# Recognition of molybdopterin adenylyltransferase by a helical minibinder

The surface covered by this binder, on molybdopterin adenylyltransferase from Corynebacterium, is built from helices and adjoining loops. It combines basic side chains and a histidine with a nonpolar patch of leucine, methionine and alanine. Every structure and every judgement of binding here came from computation, not experiment.

Target sequence: MVDQSLAKNEATRAAVIVSSHRVQTGVKPNHAGALAKEMLAASGYAVDEPRVIGEGRDDVSEALDQALATGARIILISGGTGCGPTDYTPEVAMERIHVRLTGVETQVLLAGLASSSKAGLSRAVIGLTSREPDATLIVTAPSSAGGVRDTLGVVLPLVDSITRKLAGC

Starting minibinder, 84 residues: GANVEALANSEGAEGVTEKEAREFFEYVAEKLAESKFPPREAEDYYDDAADYLTVYEYTGKEEDLEAALRYFRYVLRKIKEANQ

Predicted complex (target, then binder):
Amino acid sequence: MVDQSLAKNEATRAAVIVSSHRVQTGVKPNHAGALAKEMLAASGYAVDEPRVIGEGRDDVSEALDQALATGARIILISGGTGCGPTDYTPEVAMERIHVRLTGVETQVLLAGLASSSKAGLSRAVIGLTSREPDATLIVTAPSSAGGVRDTLGVVLPLVDSITRKLAGC
Amino acid sequence: GANVEALANSEGAEGVTEKEAREFFEYVAEKLAESKFPPREAEDYYDDAADYLTVYEYTGKEEDLEAALRYFRYVLRKIKEANQ
Repeated sequence: MVDQSLAKNEATRAAVIVSSHRVQTGVKPNHAGALAKEMLAASGYAVDEPRVIGEGRDDVSEALDQALATGARIILISGGTGCGPTDYTPEVAMERIHVRLTGVETQVLLAGLASSSKAGLSRAVIGLTSREPDATLIVTAPSSAGGVRDTLGVVLPLVDSITRKLAGC
Repeated sequence: GANVEALANSEGAEGVTEKEAREFFEYVAEKLAESKFPPREAEDYYDDAADYLTVYEYTGKEEDLEAALRYFRYVLRKIKEANQ
């Protein structure tokens, strides 16, 4: 029997941001945020309650900067990845991303297309804030629970590989 | 088929398997796509129902399945009303 008292309980921090007017106003439950939190927690991250914000560049920019300031090593932003008039999440994320992971973005697109032809409408981006071992992985995703599931389903199994590459391994 | 017709005409989630719910989801999606002028409310409820089903597949909680089925049935009703 393995002694569980020796396991580290200092979990790496993850943050969840949900950009959605309908969730913010209570018209729609925060299914995407709740699922993102659960998936990140199941992968061993310490995850606070998802932050629900409005739509548009300024709201996303402020929330992303605040999440970065907490020391989160993964930040998921759900919503704002379409081509609508308030959809600026990819642009905001790209202002902070130094190393874009276009192959991972393609894997997410392929997973999404297996579920829905509408997955191709997403402009989601995924990348690292630096090449340093302490870089934050920024993950943007559609507003739906299915989009979050497909995105994190691809990304989370790859995190160990990303971390090792940042460490020079 | 008869399974999706039974689900469309019933209430609740009793005895409904995950596979049956997924088949019902696909049936409702088909009906929505066939509608020339689907009411905006129907599209919103379909999206919400799809979220509930996704969460149910992760949580296993019957309340999420019941919500998904209720919303899918509502979508079918709104499509039918819009076609009248």

The starting design met the target through its third helix. Binder D48, D51 and E57 formed salt bridges with target R22, K28 and R149, respectively. D51 also lay against target H31 and A145 and hydrogen-bonded to the A145 backbone. Binder Y52 and V55 rested on target H31, binder T54 on target A145 and R149, and binder Y58 on target L35, E38 and M39. Each variant was made from, and compared with, the current lead, initially this design.

## The contact helix and the scaffold behind it

D51E/T54S/E57L was predicted to bind far more weakly than the starting design. No reliable bound arrangement emerged, so only the old contacts offer clues. Glutamate lengthened the side chain that had reached target K28 and A145, serine removed a methyl group beside target A145, and leucine could not pair with the charge of target R149. Any of these could have contributed.

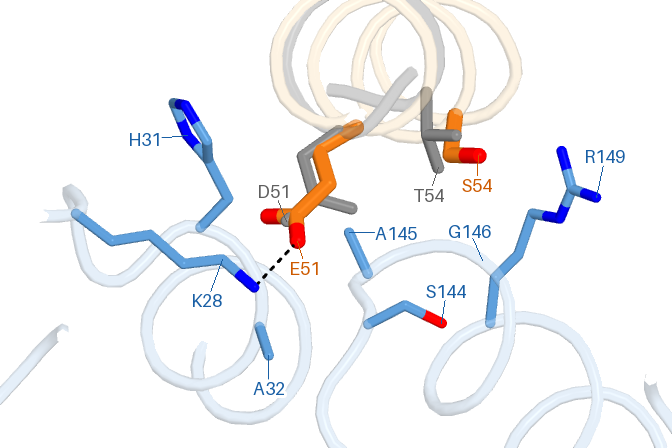
D51E and T54S near target K28, H31, A145 and R149, with old side chains in gray, new ones in orange and target residues in blue. Here and below, any dashes link polar atoms that lie close in one sampled model; a bond that most other predictions lack is treated as absent in the text.

K19E/Y71F left predicted affinity about the same and was not kept. Binder positions 19 and 71, in the second and fourth helices, had no lasting contact with the target before or after, which probably explains why a charge reversal and the loss of a hydroxyl made so little difference.

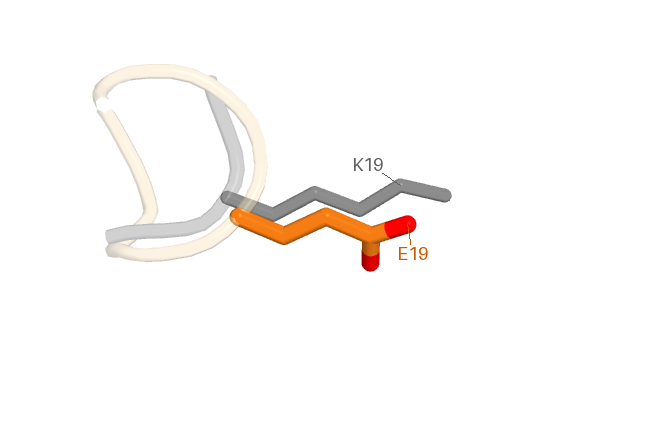
K19E on the binder, with no target residue near enough to be drawn.

T54S/E57N/Y58N came out far behind in the prediction. The binder adopted a different pose, in which none of the new side chains consistently reached the target. Asparagine offered neither a charge for target R149 nor a broad ring to cover target L35, E38 and M39, so this end of the helix may have lost its anchorage.

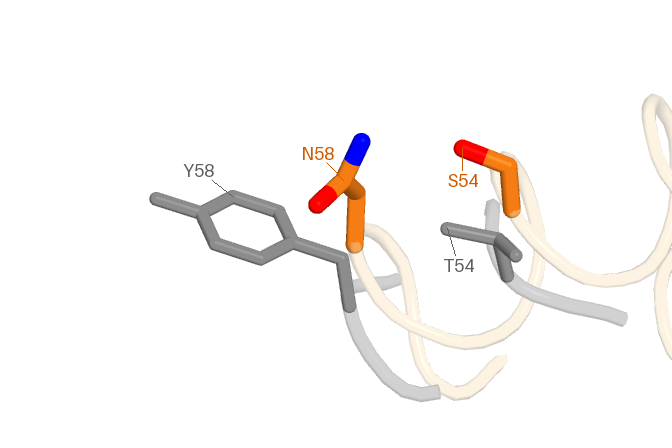
T54S and Y58N, with the old binder superimposed on the new pose and no target residue within drawing range.

## The basic edge and the target's histidine

For D48Q/D51Y/Y58F, predicted affinity was far lower, and the binder could not be placed with confidence. The substitutions removed the carboxylates that had paired with target R22 and K28 and put a bulky ring where aspartate had approached the target backbone. These seem likelier causes than the hydroxyl lost from binder Y58, although the variant did not separate them.

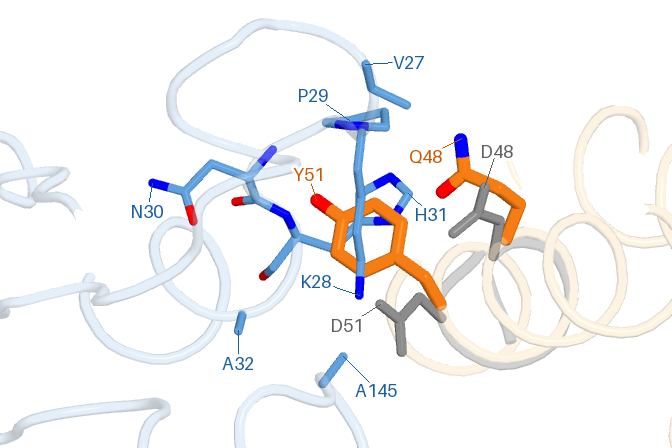
D51Y and D48Q, overlaid on the earlier design's pose, near target K28, P29, H31 and A145.

L32V/R40A/D48E came out roughly level in the prediction, and the starting design remained the current lead. Binder positions 32 and 40 made no sustained target contact in either form. At position 48, the longer acid gave up the salt bridge with target R22 and hydrogen-bonded to target H31 instead, apparently an even exchange.

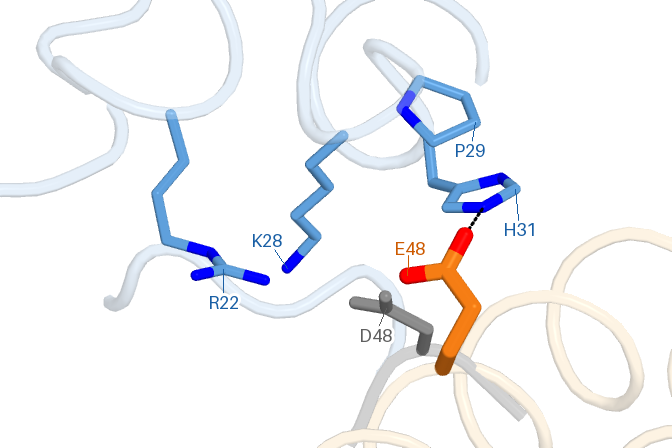
D48E beside target R22, K28, P29 and H31.

D44Y/D48E/T54A was predicted to bind more tightly and became the current lead. Binder D44 had only grazed target R22, whereas Y44 hydrogen-bonded to the backbone of target V27. Binder E48 again hydrogen-bonded to target H31, but now also formed a salt bridge with K28 and leaned on P29 in the target's loop. Binder A54 kept the contact with target A145 but not R149, and binder V55 lost touch with target H31.

Longer side chains seem to have let the helix engage the loop more fully. Because D48E had also appeared in a neutral variant, the gain probably depended on Y44, A54 or the combination.

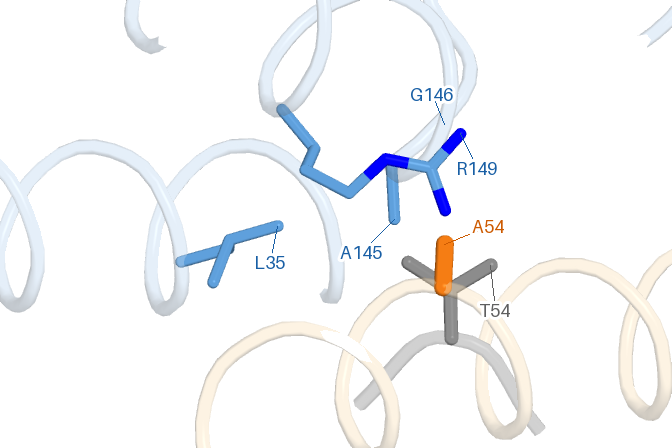
T54A next to target L35, A145, G146 and R149.

## The nonpolar patch

Y44F/E48L/Y58N fell far behind the current lead in the prediction and gave no dependable pose. Phenylalanine lacked the hydroxyl suited to bonding with the backbone of target V27, and leucine could not reproduce the polar contacts with target K28 and H31. Asparagine withdrew the ring from target L35, E38 and M39. The likely problem was a mismatch at both ends, with nonpolar groups facing polar partners and a small amide facing a largely nonpolar patch.

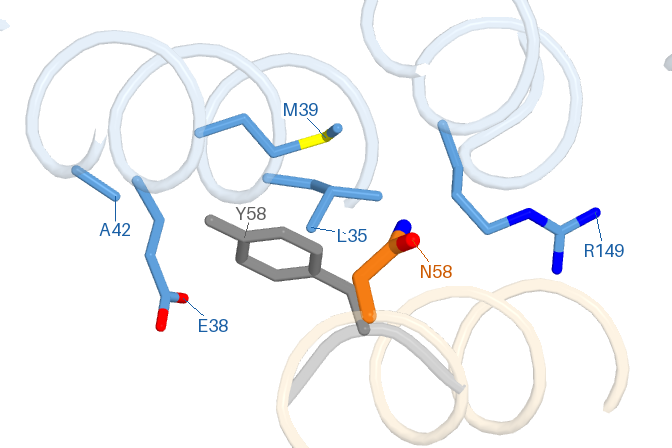
Y58N, placed on the earlier design's pose, with target L35, E38, M39, A42 and R149.

With R22Q/A54Y/Y58L, predicted affinity was much lower, and the bound position was uncertain. The binder's own R22, in its second helix, had been close to the like charge of target R149, but any relief from neutralizing it did not rescue the variant. Tyrosine was probably too large for the space alanine had occupied against target A145, and leucine may have covered the nonpolar patch less well than a ring.

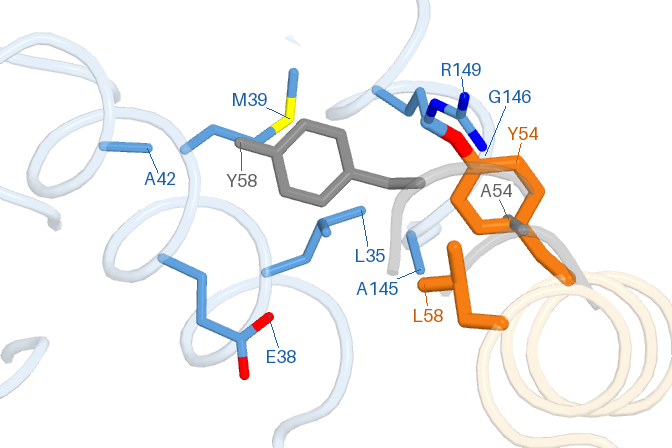
A54Y and Y58L among target L35, E38, M39, A145 and R149.

## The target's arginines and the surface at A145

V4P/D47E came out ahead in the prediction, and both substitutions were carried forward. Binder D47 had only brushed target R22 and K28, while E47, longer by a methylene, formed a salt bridge with that arginine. Neighbouring binder E48 lost its bridge to target K28. The new ion pair is the most plausible source of the gain, although an indirect effect of P4, which did not engage the target from the first helix, cannot be excluded.

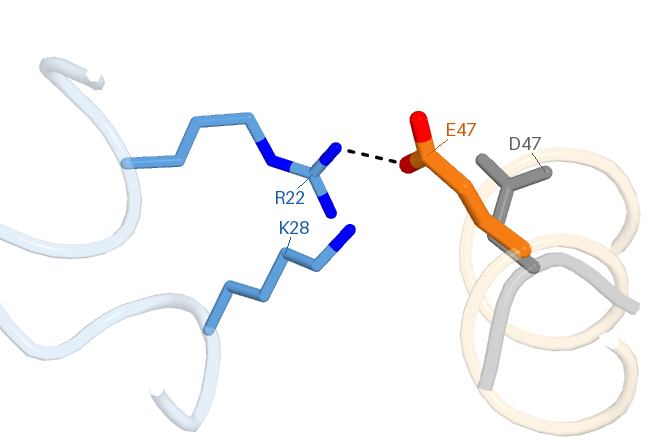
D47E with target R22 and K28.

R22L/F25V/A54G was predicted to bind much more weakly. Leucine at binder position 22 removed the like charge near target R149, and valine gave up the faint contact of F25 with target S115. Where alanine had sat against target A145, glycine merely skimmed target L35, G146 and R149, and binder E57 lost its salt bridge to R149. Glycine has no methyl to pack and tends to destabilize helices, so it may have loosened this region, as may the smaller side chain at position 25.

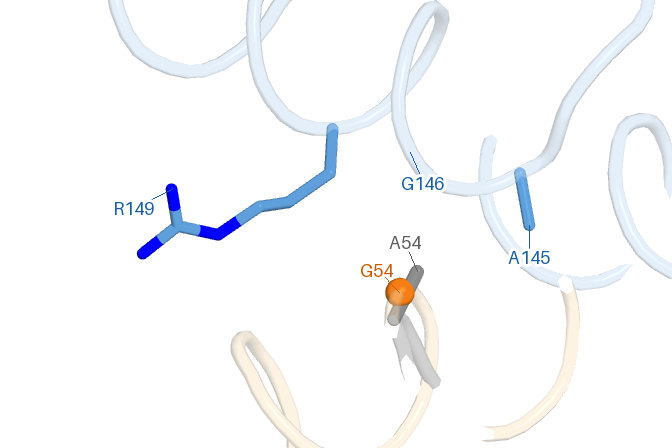
A54G opposite target A145, G146 and R149.

S35A/A54S/K61E had lower predicted affinity, though the drop was less severe. Binder loop positions 35 and 61 made no regular target contact before or after, and S54 lay against target A145 just as alanine had. The contacts therefore did not explain the loss. A hydroxyl may be costly to bury here, but the loop substitutions could also have mattered.

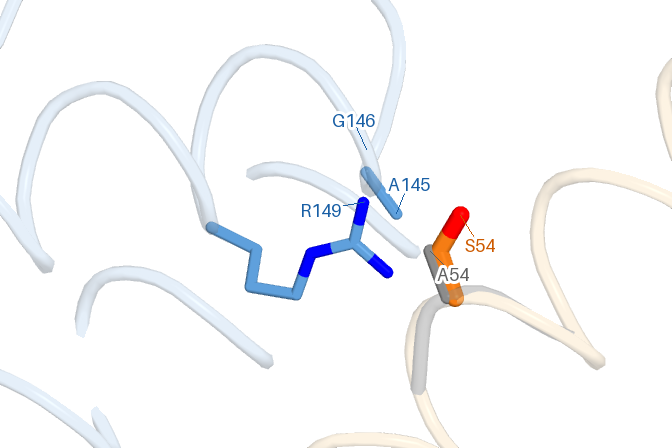
A54S alongside target A145, G146 and R149.

## The middle turns of the contact helix

R22Q/E48A/D51P came out far behind in the prediction, with no credible placement on the target. Besides neutralizing binder R22, it removed the glutamate that had met target P29 and H31 and the aspartate that had joined target K28, H31 and A145. Proline also lacks the amide hydrogen needed within a helix, so the damage may have extended to the binder's backbone.

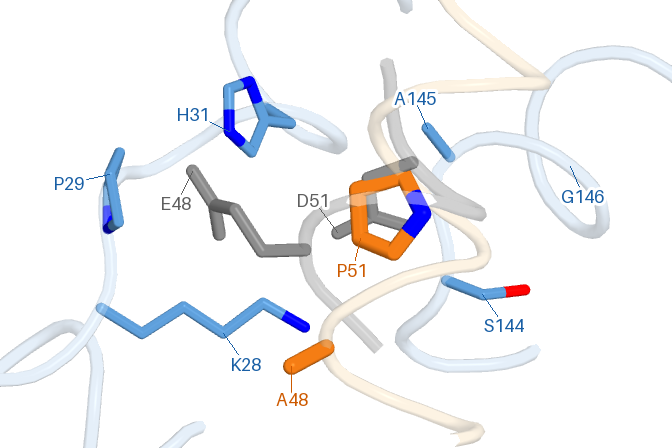
D51P and E48A, superimposed on the earlier design's pose, near target K28, P29, H31 and A145.

For E48P/A54Q/E57D, predicted affinity was far lower and the pose unresolved. Proline replaced the hydrogen-bonding partner of target H31 and may have distorted the helix, while glutamine added bulk against target A145. Aspartate preserved the charge at binder position 57 but offered less reach toward target R149.

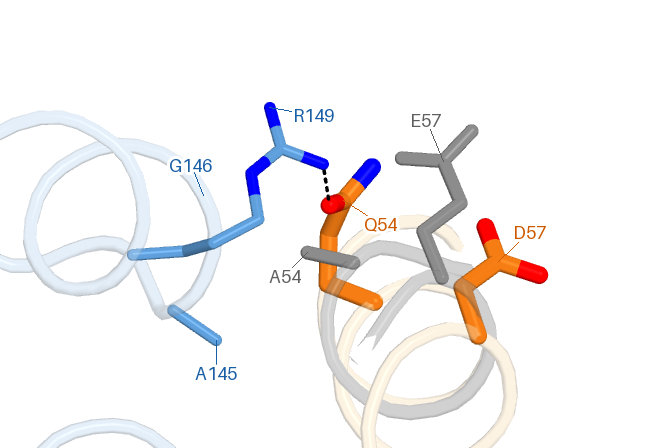
A54Q and E57D near target A145, G146 and R149.

E48R/A54L was predicted to bind far more weakly, and no trustworthy complex was obtained. Arginine replaced the acid beside target P29 and H31, bringing positive charge toward an already basic edge. Leucine was nonpolar like the alanine on target A145, but considerably larger. Repulsion, crowding or both could account for the result.

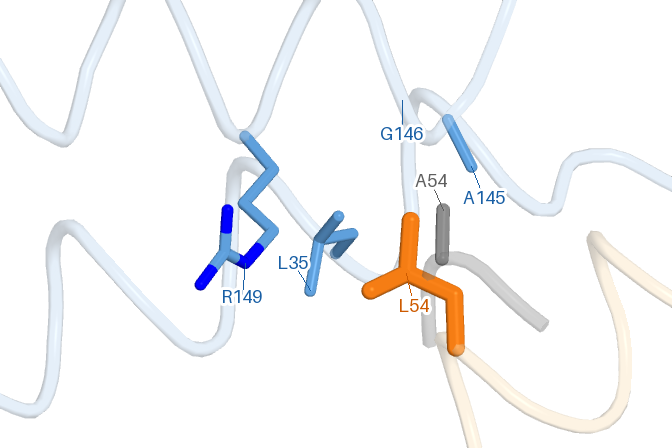
A54L with target L35, A145, G146 and R149.

## The periphery of the interface

E26N/P38V/R70K had higher predicted affinity and became the current lead. These binder positions, in the second helix, a loop and the fourth helix, had no persistent target contact before or after. Binder E48 nevertheless regained its salt bridge with target K28. A subtle adjustment of the scaffold is possible, but the contacts did not reveal which substitution was responsible.

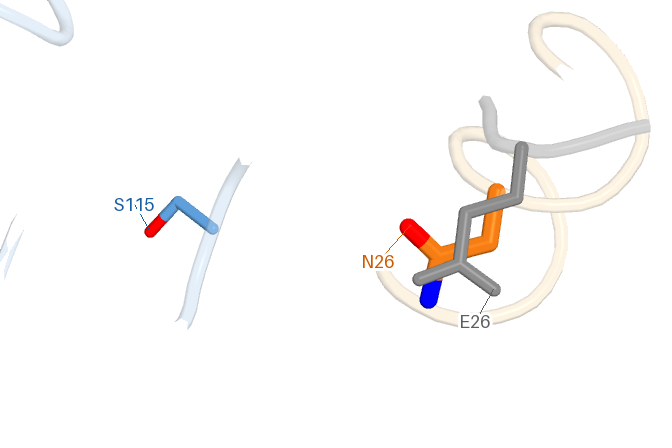
E26N with target S115.

## The assembled interface

That last variant was the best design overall. It came out far ahead of the start in the prediction, had a confidently modelled interface, and carried V4P/E26N/P38V/D44Y/D47E/D48E/T54A/R70K.

Final sequence: GANPEALANSEGAEGVTEKEAREFFNYVAEKLAESKFVPREAEYYYEEAADYLAVYEYTGKEEDLEAALKYFRYVLRKIKEANQ

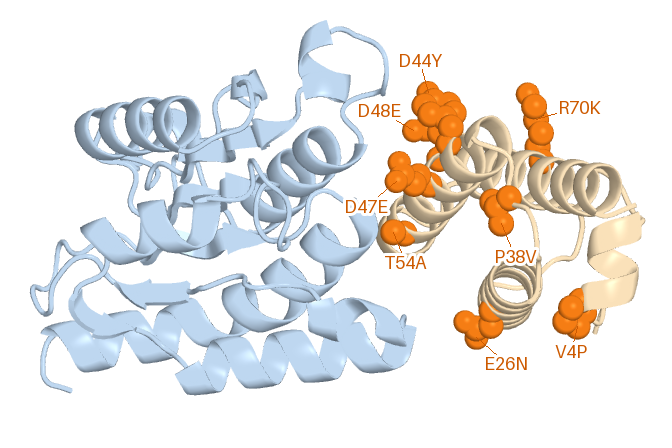
The whole final complex, with the target in pale blue, the binder in pale orange and side chains that differ from the start as orange spheres.

The predictions favored an intact third helix whose acids reached the target's basic groups: binder E47 to target R22, binder E48 and D51 to target K28, and binder E57 to target R149. Length appeared to matter along with charge. The best design used glutamate at 47, 48 and 57, but kept the shorter aspartate at 51, close against target H31 and the A145 backbone.

Around these acids, the favored design used tyrosines: binder Y44 to bond with the backbone of target V27, binder Y52 to rest on target H31, and binder Y58 to cover target L35, E38 and M39. At binder position 54, facing target A145, alanine was favored and threonine was workable, whereas every variant carrying glycine, serine or a bulky residue there fell behind.

The predictions argued against removing or reversing the interface acids, putting proline in the contact helix, crowding position 54 or replacing Y58. Because substitutions always came in groups, each of these preferences is an inference from combined changes.